# Mutating an antibody Fv against Aquifex aeolicus aq_532

The starting design was an antibody Fv set against a helical surface of aq_532, an uncharacterized protein from Aquifex aeolicus.

Target sequence: SDYLLRAESLFSQLKDANAKEETPYLYGKVKGYYEAIKLYAVEYKEDRIKTLFTLMSKNTKKAVRGAYTEREPLTELITFEPRVYFEEYCDGIMDECFYEKHYEKEKFIELVDYFSLKRRVEFLRNHEGKYCAPFDFGMAEALFNAVSLELMQEKPDEKVLIALREKLEPILVMAEEKLRYAMKKELPCYRNRLSEHIGYWKP

Starting design: VH: QVTLKESGPTLVKPTQTLTLTCTFSGFSLSTFGVGVAWIRQPPGKALEWLADIVYDDDADYYPALKNRLTITKDTSKNQVVLTMTNMDPVDTATYYCARIEAYWDAQGPFDYWGQGTLVTVSS VL: EIVLTQSPDFQSVTPKEKVTITCRASQSIGNYIHWYQQKPDQYPKLLIKYASDSTSGVPSRFSGSGSGTDFTLTINSLEAEDAATYYCQQSWYLPWTFGQGTKVEIK

The predicted pose of the binder on its target:
């Protein structure tokens, strides 16, 4: 459709601007949104494509700026916060009542293991993922945002959630492996940021 | 129907701070993807983009003027406000607010403009 | 920052004739170029977006072409109401910038 063609054009122009080398985190994030748009285009879900394209274009705007004062800021993280409710069971024989905890959209949360994904992405975000695995982290963050946005829909699409998870998992694993290696070997991407946080032990 | 209108003082003394308000209708800045920009045009000269702000408060500024500009929004009032400090006679211009094309592109053109307000900076 | 240079600065054109306005970018901007029409004492109006896409309500005599660094706005049969100043604007590299303008008058 028109939206998919615009997304293809935008990503192609970003590649021509050498963004993969200059702004790898933002480039990865833009690519992640582009991949999500392609999944939604198969299902002809115009409103969801518009949302993802808006995010794609905002990150492209930051990736191609020549005068950006902060080279690569962390951009949006979108989290789904499900409501919690309790279901009461009363045992007439034992005259006891119990509570069972439930989440809205629990079926879909479990389908993608959402709370685990959220914890893993937040870990990368808080522990130098942008510096040690910029492309993979950016892409994982965008695909995670797409999962969150789908869970926020009134009727989440199971096929889309599965497809998003399938794209997200290998990228997330790669980012995690790169960060873990950098931490273990104290690579400059990690070591340089660590000294800013622990300056008290190195006079 | 989409409309935008600029308001604020028409005469400002050098060094004073200019505050301009863009009041719009026919769209909301709470709508995902929507943005509003400020553009100025000195008399007889070309258009100059100054700043923009989008639905989630993300803002960008013309780099040379960044330390003089602040753009904010009040979604409940359908307003965007531009503040420009330390005004100088060279800042005399017609100031426009405009909507960034609403479809989904933060890098889109300016599809609806206000009528503009002339701000004169002189002692 | 990207400099957009329009040519010519001024044209006086016989009605019904073709008008060609060029815009040259100081570096490649893909197709993120937009064209505006500004009549005397009026605000600008968007004519062409993304180099060649027309906007609603714009007469078919207006068209745009180009990519990369060289772009053209064409009015294939000038009407009296087309007398205005025309600006190109890029939105690929911040800050967004406008060309210096091309004034078109009826001869």
């Amino acid at each position: 459709s028109d939206y998919l063609l615009r997304a293809e054009s935008l990503f192609s122009q970003l590649k021509d601007a050498n963004a993969k080398e200059e702004t790898p985190y933002l480039y990865g994030k833009v690519k992640g949104y582009y991949e999500a748009i392609k999944l939604y285009a198969v299902e002809y879900k115009e409103d969801r494509i518009k949302t993802l394209f808006t995010l794609m274009s905002k990150n492209t705007k930051k990736a191609v700026r020549g005068a950006y004062t902060e080279r690569e800021p962390l951009t949006e993280l979108i989290t789904f916060e499900p409501r919690v409710y309790f279901e009461e069971y009363c045992d007439g024989i034992m005259d006891e009542c119990f509570y069972e905890k439930h989440y809205e959209k629990e079926k879909f949360i479990e389908l993608v293991d959402y709370f685990s994904l959220k914890r893993r992405v937040e870990f990368l975000r808080n522990h130098e993922g942008k510096y040690c695995a910029p492309f993979d982290f950016g892409m994982a963050e965008a695909l995670f945002n797409a999962v969150s946005l789908e869970l926020m829909q009134e009727k989440p699409d199971e096929k889309v959630l599965i497809a998003l998870r399938e794209k997200l998992e290998p990228i997330l694993v790669m980012a995690e492996e790169k960060l873990r290696y950098a931490m273990k070997k104290e690579l400059p991407c990690y070591r340089n940021r660590l000294s800013e946080h622990i300056g008290y032990w190195k006079p | 129907q989409v409309t935008l209108k600029e308001s604020g003082p028409t005469l400002v003394k050098p060094t004073q701070t200019l505050t301009l308000t863009c009041t719009f209708s026919g769209f909301s800045l709470s709508t995902f993807g929507v943005g509003v920009a400020w553009i100025r045009q000195p008399p007889g000269k070309a258009l100059e983009w100054l700043a923009d702000i989008v639905y989630d408060d993300d803002a960008d500024y013309y780099p040379a003027l960044k330390n003089r500009l602040t753009i904010t929004k009040d979604t409940s009032k359908n307003q965007v406000v531009l503040t420009m400090t330390n005004m100088d006679p060279v800042d005399t211009a017609t100031y426009y607010c405009a909507r960034i094309e609403a479809y989904w592109d933060a890098q889109g053109p300016f599809d609806y403009w206000g009528q503009g307000t002339l701000v004169t900076v002189s002692s | 920052e990207i400099v957009l240079t329009q040519s010519p600065d001024f044209q006086s054109v016989t009605p019904k004739e073709k008008v060609t306005i060029t815009c040259r970018a100081s570096q490649s901007i893909g197709n993120y170029i937009h064209w505006y029409q500004q009549k005397p004492d009026q605000y600008p109006k968007l004519l062409i977006k993304y180099a060649s896409d027309s906007t609603s309500g714009v007469p078919s005599r207006f068209s745009g072409s180009g990519s990369g660094t060289d772009f053209t706005l064409t009015i294939n049969s000038l009407e009296a109401e087309d007398a205005a100043t025309y600006y190109c604007q890029q939105s690929w590299y911040l800050p967004w910038t406008f060309g210096q303008g091309t004034k078109v008058e009826i001869k």

Every structure and binding effect described here was predicted by computer, not measured. Numbering runs sequentially along each chain, and binder residues are marked VH or VL.

In CDR-H2, VH Asp52, Asp56, Asp58 and Asp60 formed salt bridges with a basic patch made of target Lys58, Lys61, Lys62 and Arg65. In CDR-H3, VH Trp104 lay against target Tyr3, Lys50 and Phe53. The VL loops covered an adjoining area that included target Leu10, Gln13 and Val64. This design was the first baseline.

## Trial 1: VH valine 54 to tyrosine and tyrosine 55 to tryptophan

VH Val54 only grazed target Lys58, while VH Tyr55 rested on target Thr54 and Lys58. With both enlarged, predicted affinity was higher, and the pair entered the baseline.

VH Tyr54 now packed against target Lys58, VH Trp55 kept its predecessor's partners, and nearby salt bridges rearranged. Aromatic rings suit the hydrocarbon stem of a lysine, which may explain the gain, though neither mutation was tested alone.

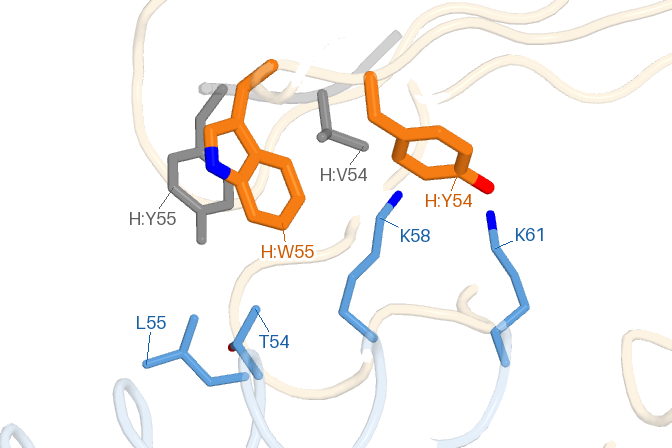
VH valine 54 to tyrosine and tyrosine 55 to tryptophan, with old side chains gray, new ones orange, and target Thr54, Leu55, Lys58 and Lys61 blue. Throughout, dashed lines are the polar contacts of just the one model drawn; the text goes by what most predictions agree on, which may be fewer bonds.

## Trial 2: VH tyrosine 54 to valine and aspartate 60 to tyrosine

VH Tyr54 lay on target Lys58, and VH Asp60 paired with target Lys61 and Arg65. Predicted affinity fell steeply, so the baseline stood.

The variant could not be placed reliably. Removing a negative charge from the basic patch was a plausible cause, but losing the ring at VH 54 may also have mattered.

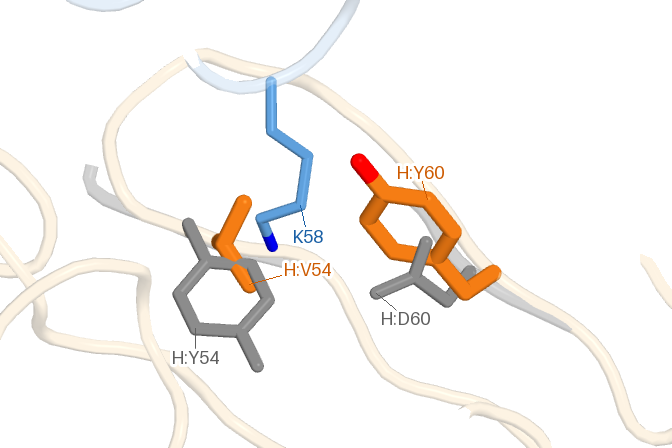
VH tyrosine 54 to valine and aspartate 60 to tyrosine, with target Lys58 and the old binder laid onto the new pose.

## Trial 3: VL tyrosine 32 to tryptophan

In the baseline, VL Tyr32 touched target Ser9. Tryptophan left predicted affinity about the same and was not kept.

The larger ring reached target Leu10 as well, while contacts shifted in CDR-H2. The extra packing apparently offered little net benefit.

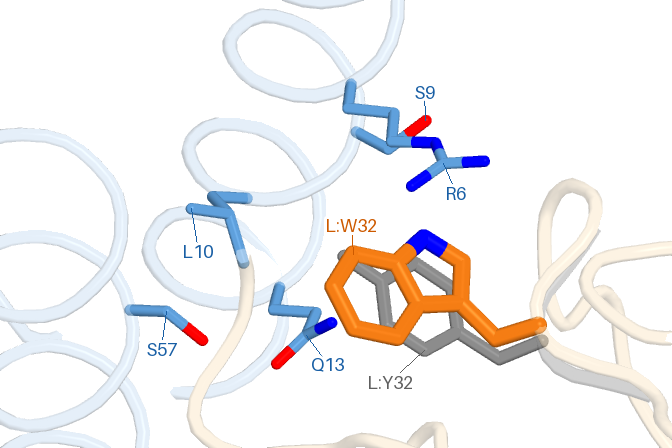
VL tyrosine 32 to tryptophan, with target Arg6, Ser9, Leu10 and Gln13.

## Trial 4: VL tryptophan 92 to glutamine

VL Trp92 covered target Ser9, Ser12 and Gln13. Predicted affinity hardly moved with glutamine, and the baseline was retained.

VL Gln92 stayed against target Ser9 and Gln13 and hydrogen-bonded to both. On this polar surface, those bonds may have compensated for the missing ring.

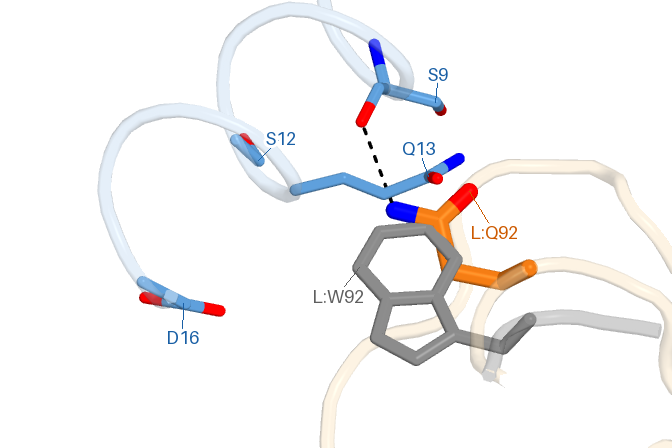
VL tryptophan 92 to glutamine, with target Ser9, Ser12, Gln13 and Asp16.

## Trial 5: VH tryptophan 104 to isoleucine

VH Trp104 sat among target Tyr3, Arg6, Ile49, Lys50 and Phe53, its backbone hydrogen-bonded to target Thr54. The isoleucine variant had much lower predicted affinity and was dropped.

Of those contacts, only target Tyr3 and the backbone bond remained, and VH Tyr103 also lost its hold on target Lys50. Isoleucine's particular shape may have seated the loop poorly; the result did not establish size as the cause.

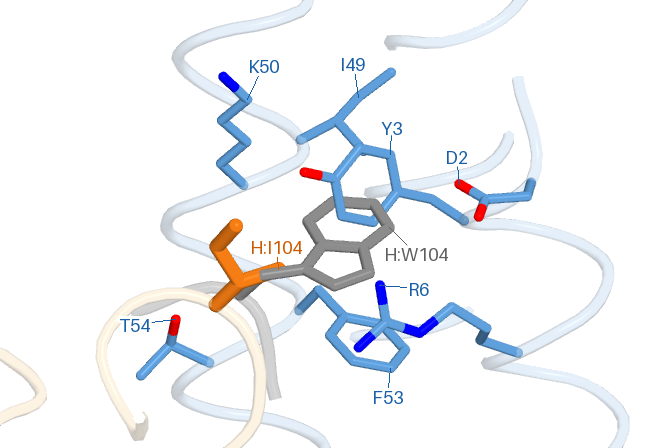
VH tryptophan 104 to isoleucine, with target Tyr3, Arg6, Ile49, Lys50, Phe53 and Thr54.

## Trial 6: VL tryptophan 92 to tyrosine

VL Trp92 still lay across target Ser9, Ser12 and Gln13. Tyrosine raised predicted affinity and was carried forward.

VL Tyr92 packed against target Gln13 and hydrogen-bonded to that residue's backbone and to target Asp16. VL Leu94 also gained contact with target Lys61. Combining a ring with a hydroxyl probably suited this site better than either tryptophan or glutamine did.

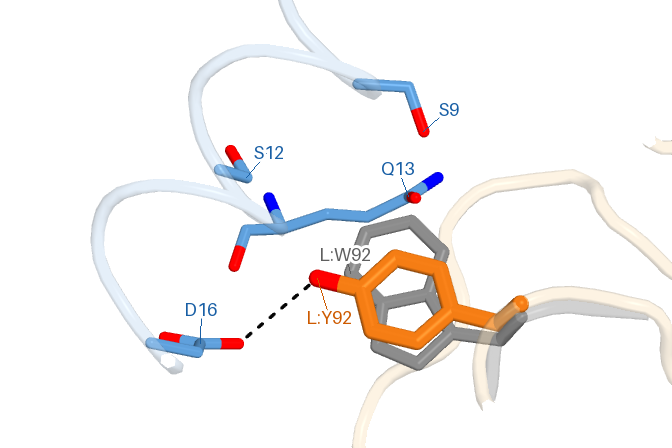
VL tryptophan 92 to tyrosine, with target Ser9, Ser12, Gln13 and Asp16.

## Trial 7: VH tryptophan 104 to histidine and aspartate 105 to tryptophan

VH Trp104 occupied the site around target Tyr3, Lys50 and Phe53, whereas VH Asp105 merely brushed target Arg6, Phe53 and Ser57. Together the mutations sharply lowered predicted affinity, and neither was kept.

No dependable binding arrangement emerged. Changing adjacent residues may have distorted CDR-H3, but their effects could not be separated.

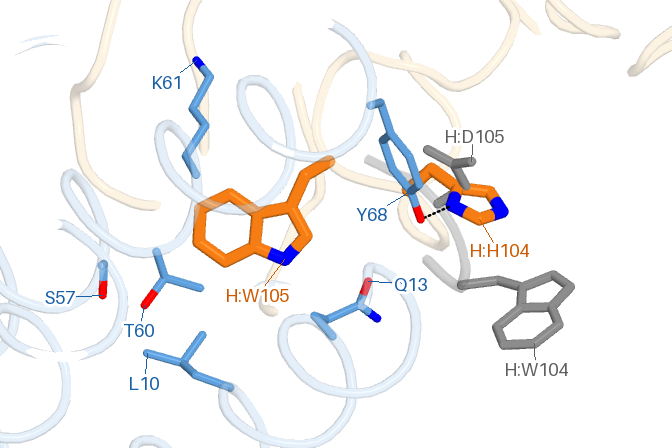
VH tryptophan 104 to histidine and aspartate 105 to tryptophan, with target Leu10, Gln13, Ser57 and Lys61 and the old binder laid onto the new pose.

## Trial 8: VH aspartate 105 to histidine

VH Asp105, at the fringe of target Arg6, Phe53 and Ser57, was now changed alone. Predicted affinity was far lower, so the aspartate stayed.

The variant's position on the target was uncertain, and the aspartate's faint contacts did not explain the loss. It may have supported the loop's shape or supplied useful charge near target Arg6.

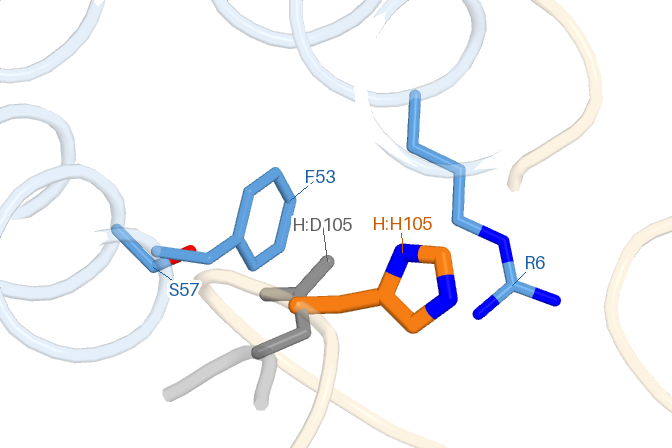
VH aspartate 105 to histidine, with target Arg6, Phe53 and Ser57.

## Trial 9: VH tryptophan 104 to valine

VH Trp104 contacted target Tyr3, Arg6, Ile49, Lys50 and Phe53, with backbone bonds to target Thr54. Valine made no appreciable difference to predicted affinity and was not adopted.

VH Val104 retained target Tyr3, Lys50 and the backbone bonds, so a large ring appeared dispensable. Keeping the lysine contact may have distinguished valine from isoleucine, although the two were tested on different baselines.

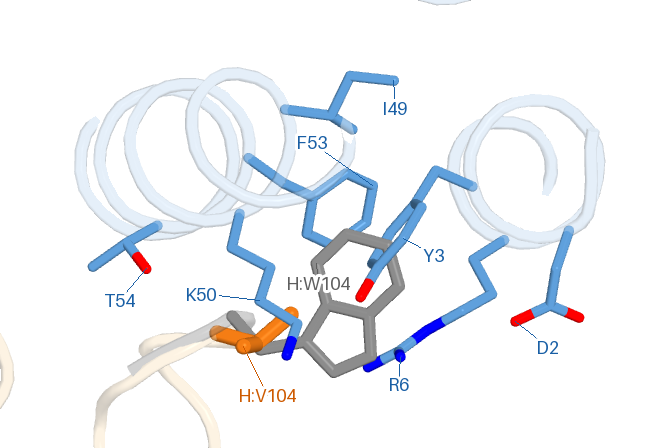
VH tryptophan 104 to valine, with target Tyr3, Arg6, Ile49, Lys50, Phe53 and Thr54.

## Trial 10: VH alanine 59 to glutamate and tryptophan 104 to tyrosine

VH Ala59 scarcely reached target Arg65, and VH Trp104 remained among target Tyr3, Arg6, Ile49, Lys50 and Phe53. Predicted affinity rose, and this variant became the baseline.

VH Tyr104 packed against target Arg6, Lys50 and Phe53, kept the bonds to target Thr54, and added a hydrogen bond to target Asp2. VH Glu59 bonded through its backbone to target Arg65. The new hydroxyl, the added charge near the basic patch, or both could have been responsible.

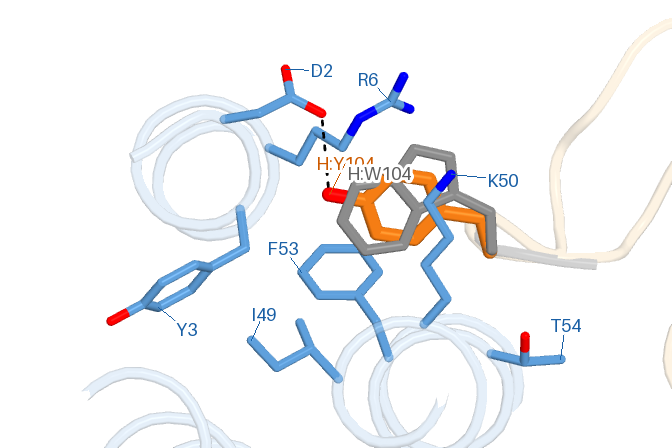
VH tryptophan 104 to tyrosine, with target Asp2, Arg6, Lys50, Phe53 and Thr54.

## Trial 11: VL tyrosine 93 to lysine

VL Tyr93 lay against target Gln13, Asp16, Val64 and Tyr68 and hydrogen-bonded to the backbone of target Gln13 and Ala17. With lysine, predicted affinity was essentially level, and the baseline stood.

VL Lys93 kept only target Tyr68. Elsewhere, VH Asp105 and VL Asp53 gained salt bridges to target Arg6, perhaps offsetting the losses.

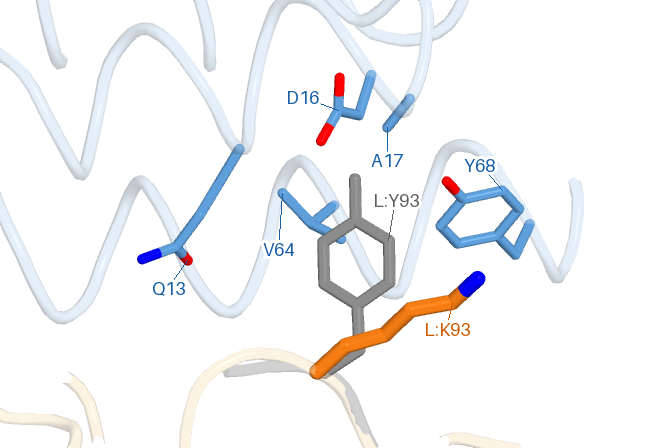
VL tyrosine 93 to lysine, with target Gln13, Asp16, Ala17, Val64 and Tyr68.

## Trial 12: VH aspartate 58 to glutamate and aspartate 105 to histidine

VH Asp58 formed salt bridges with target Lys58, Lys61 and Arg65 and also touched Lys62, while VH Asp105 skimmed target Arg6 and Ser57. A large drop in predicted affinity ruled the pair out.

The complex could not be modelled with confidence. Histidine at VH 105 had been damaging alone and might have accounted for the result, leaving the glutamate's effect unknown.

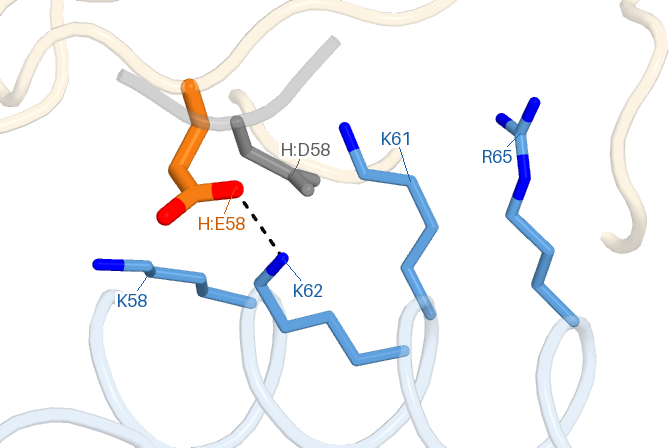
VH aspartate 58 to glutamate, with target Lys58, Lys61, Lys62 and Arg65.

## Trial 13: VH glutamate 59 to alanine and VL tyrosine 32 to tryptophan

The backbone of VH Glu59 bonded to target Arg65, and VL Tyr32 rested on target Ser9. Predicted affinity came out much lower, and the baseline was unchanged.

There was no trustworthy placement to interpret. VL Trp32 had been neutral on an earlier baseline, which pointed tentatively to the lost glutamate or to the combination.

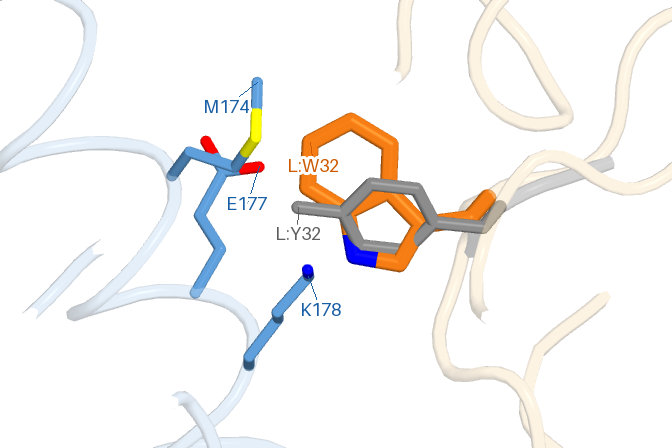
VL tyrosine 32 to tryptophan, with target Met174, Glu177 and Lys178 and the old binder laid onto the new pose.

## Trial 14: VH glutamate 59 to alanine and VL tyrosine 32 to alanine

The same residues, contacting target Arg65 and Ser9 respectively, both became alanine. This lowered predicted affinity greatly, and the variant was discarded.

VH Ala59 preserved the backbone bond, but VL Ala32 made no lasting contact, and VH Tyr54, Trp55 and Asp58 lost some packing. Both trials that removed VH Glu59 fared badly, suggesting a role for its charge, although neither isolated it.

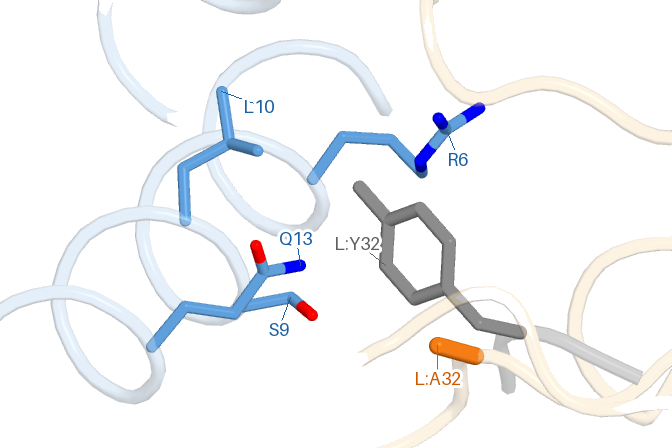
VL tyrosine 32 to alanine, with target Arg6, Ser9, Leu10 and Gln13.

## Trial 15: VH alanine 106 to glycine

VH Ala106 nestled against target Ser57 and Lys58, its backbone hydrogen-bonded to the serine. Predicted affinity was far lower with glycine, so alanine remained.

The variant had no well-defined place on the target. Deleting the methyl group probably removed close packing and made CDR-H3 more flexible.

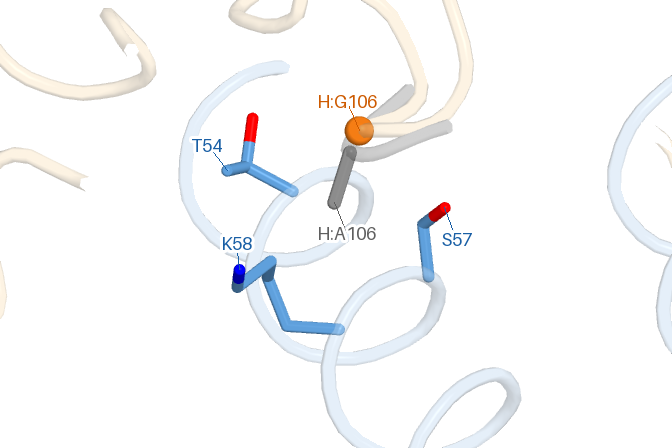
VH alanine 106 to glycine, with target Thr54, Ser57 and Lys58.

## The final design

The best design was the baseline established in trial 10.

Final design: VH: QVTLKESGPTLVKPTQTLTLTCTFSGFSLSTFGVGVAWIRQPPGKALEWLADIYWDDDEDYYPALKNRLTITKDTSKNQVVLTMTNMDPVDTATYYCARIEAYYDAQGPFDYWGQGTLVTVSS VL: EIVLTQSPDFQSVTPKEKVTITCRASQSIGNYIHWYQQKPDQYPKLLIKYASDSTSGVPSRFSGSGSGTDFTLTINSLEAEDAATYYCQQSYYLPWTFGQGTKVEIK

It carried VH valine 54 to tyrosine, tyrosine 55 to tryptophan, alanine 59 to glutamate and tryptophan 104 to tyrosine, together with VL tryptophan 92 to tyrosine. Its predicted affinity was far higher than the starting design's, and its interface was modelled confidently.

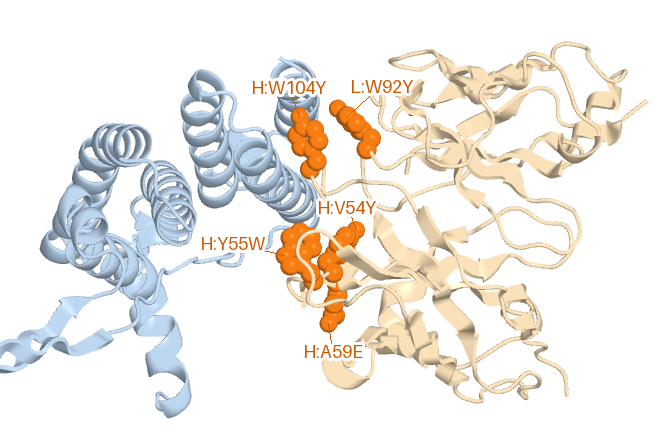
The whole final complex, with the target pale blue, the binder pale orange, and side chains that differ from the start as orange spheres.

## What this target wants from a binder

The predictions favored an acidic CDR-H2 facing target Lys58, Lys61, Lys62 and Arg65, with aspartates at VH 56, 58 and 60 and glutamate at VH 59. Aromatic residues at VH 54 and 55 covered target Lys58. Support for these choices came from contacts and paired mutations, so individual contributions remained uncertain.

Tyrosine was favored where a ring could pack while hydrogen-bonding to a target carboxylate: at VL 92 beside target Asp16 and, less conclusively, at VH 104 beside target Asp2. The predictions also favored keeping aspartate at VH 105 and alanine at VH 106, whereas VL 93 tolerated lysine despite losing contacts.

They argued against isoleucine at VH 104, histidine at VH 105 and glycine at VH 106, and against combinations that removed negative charge from CDR-H2.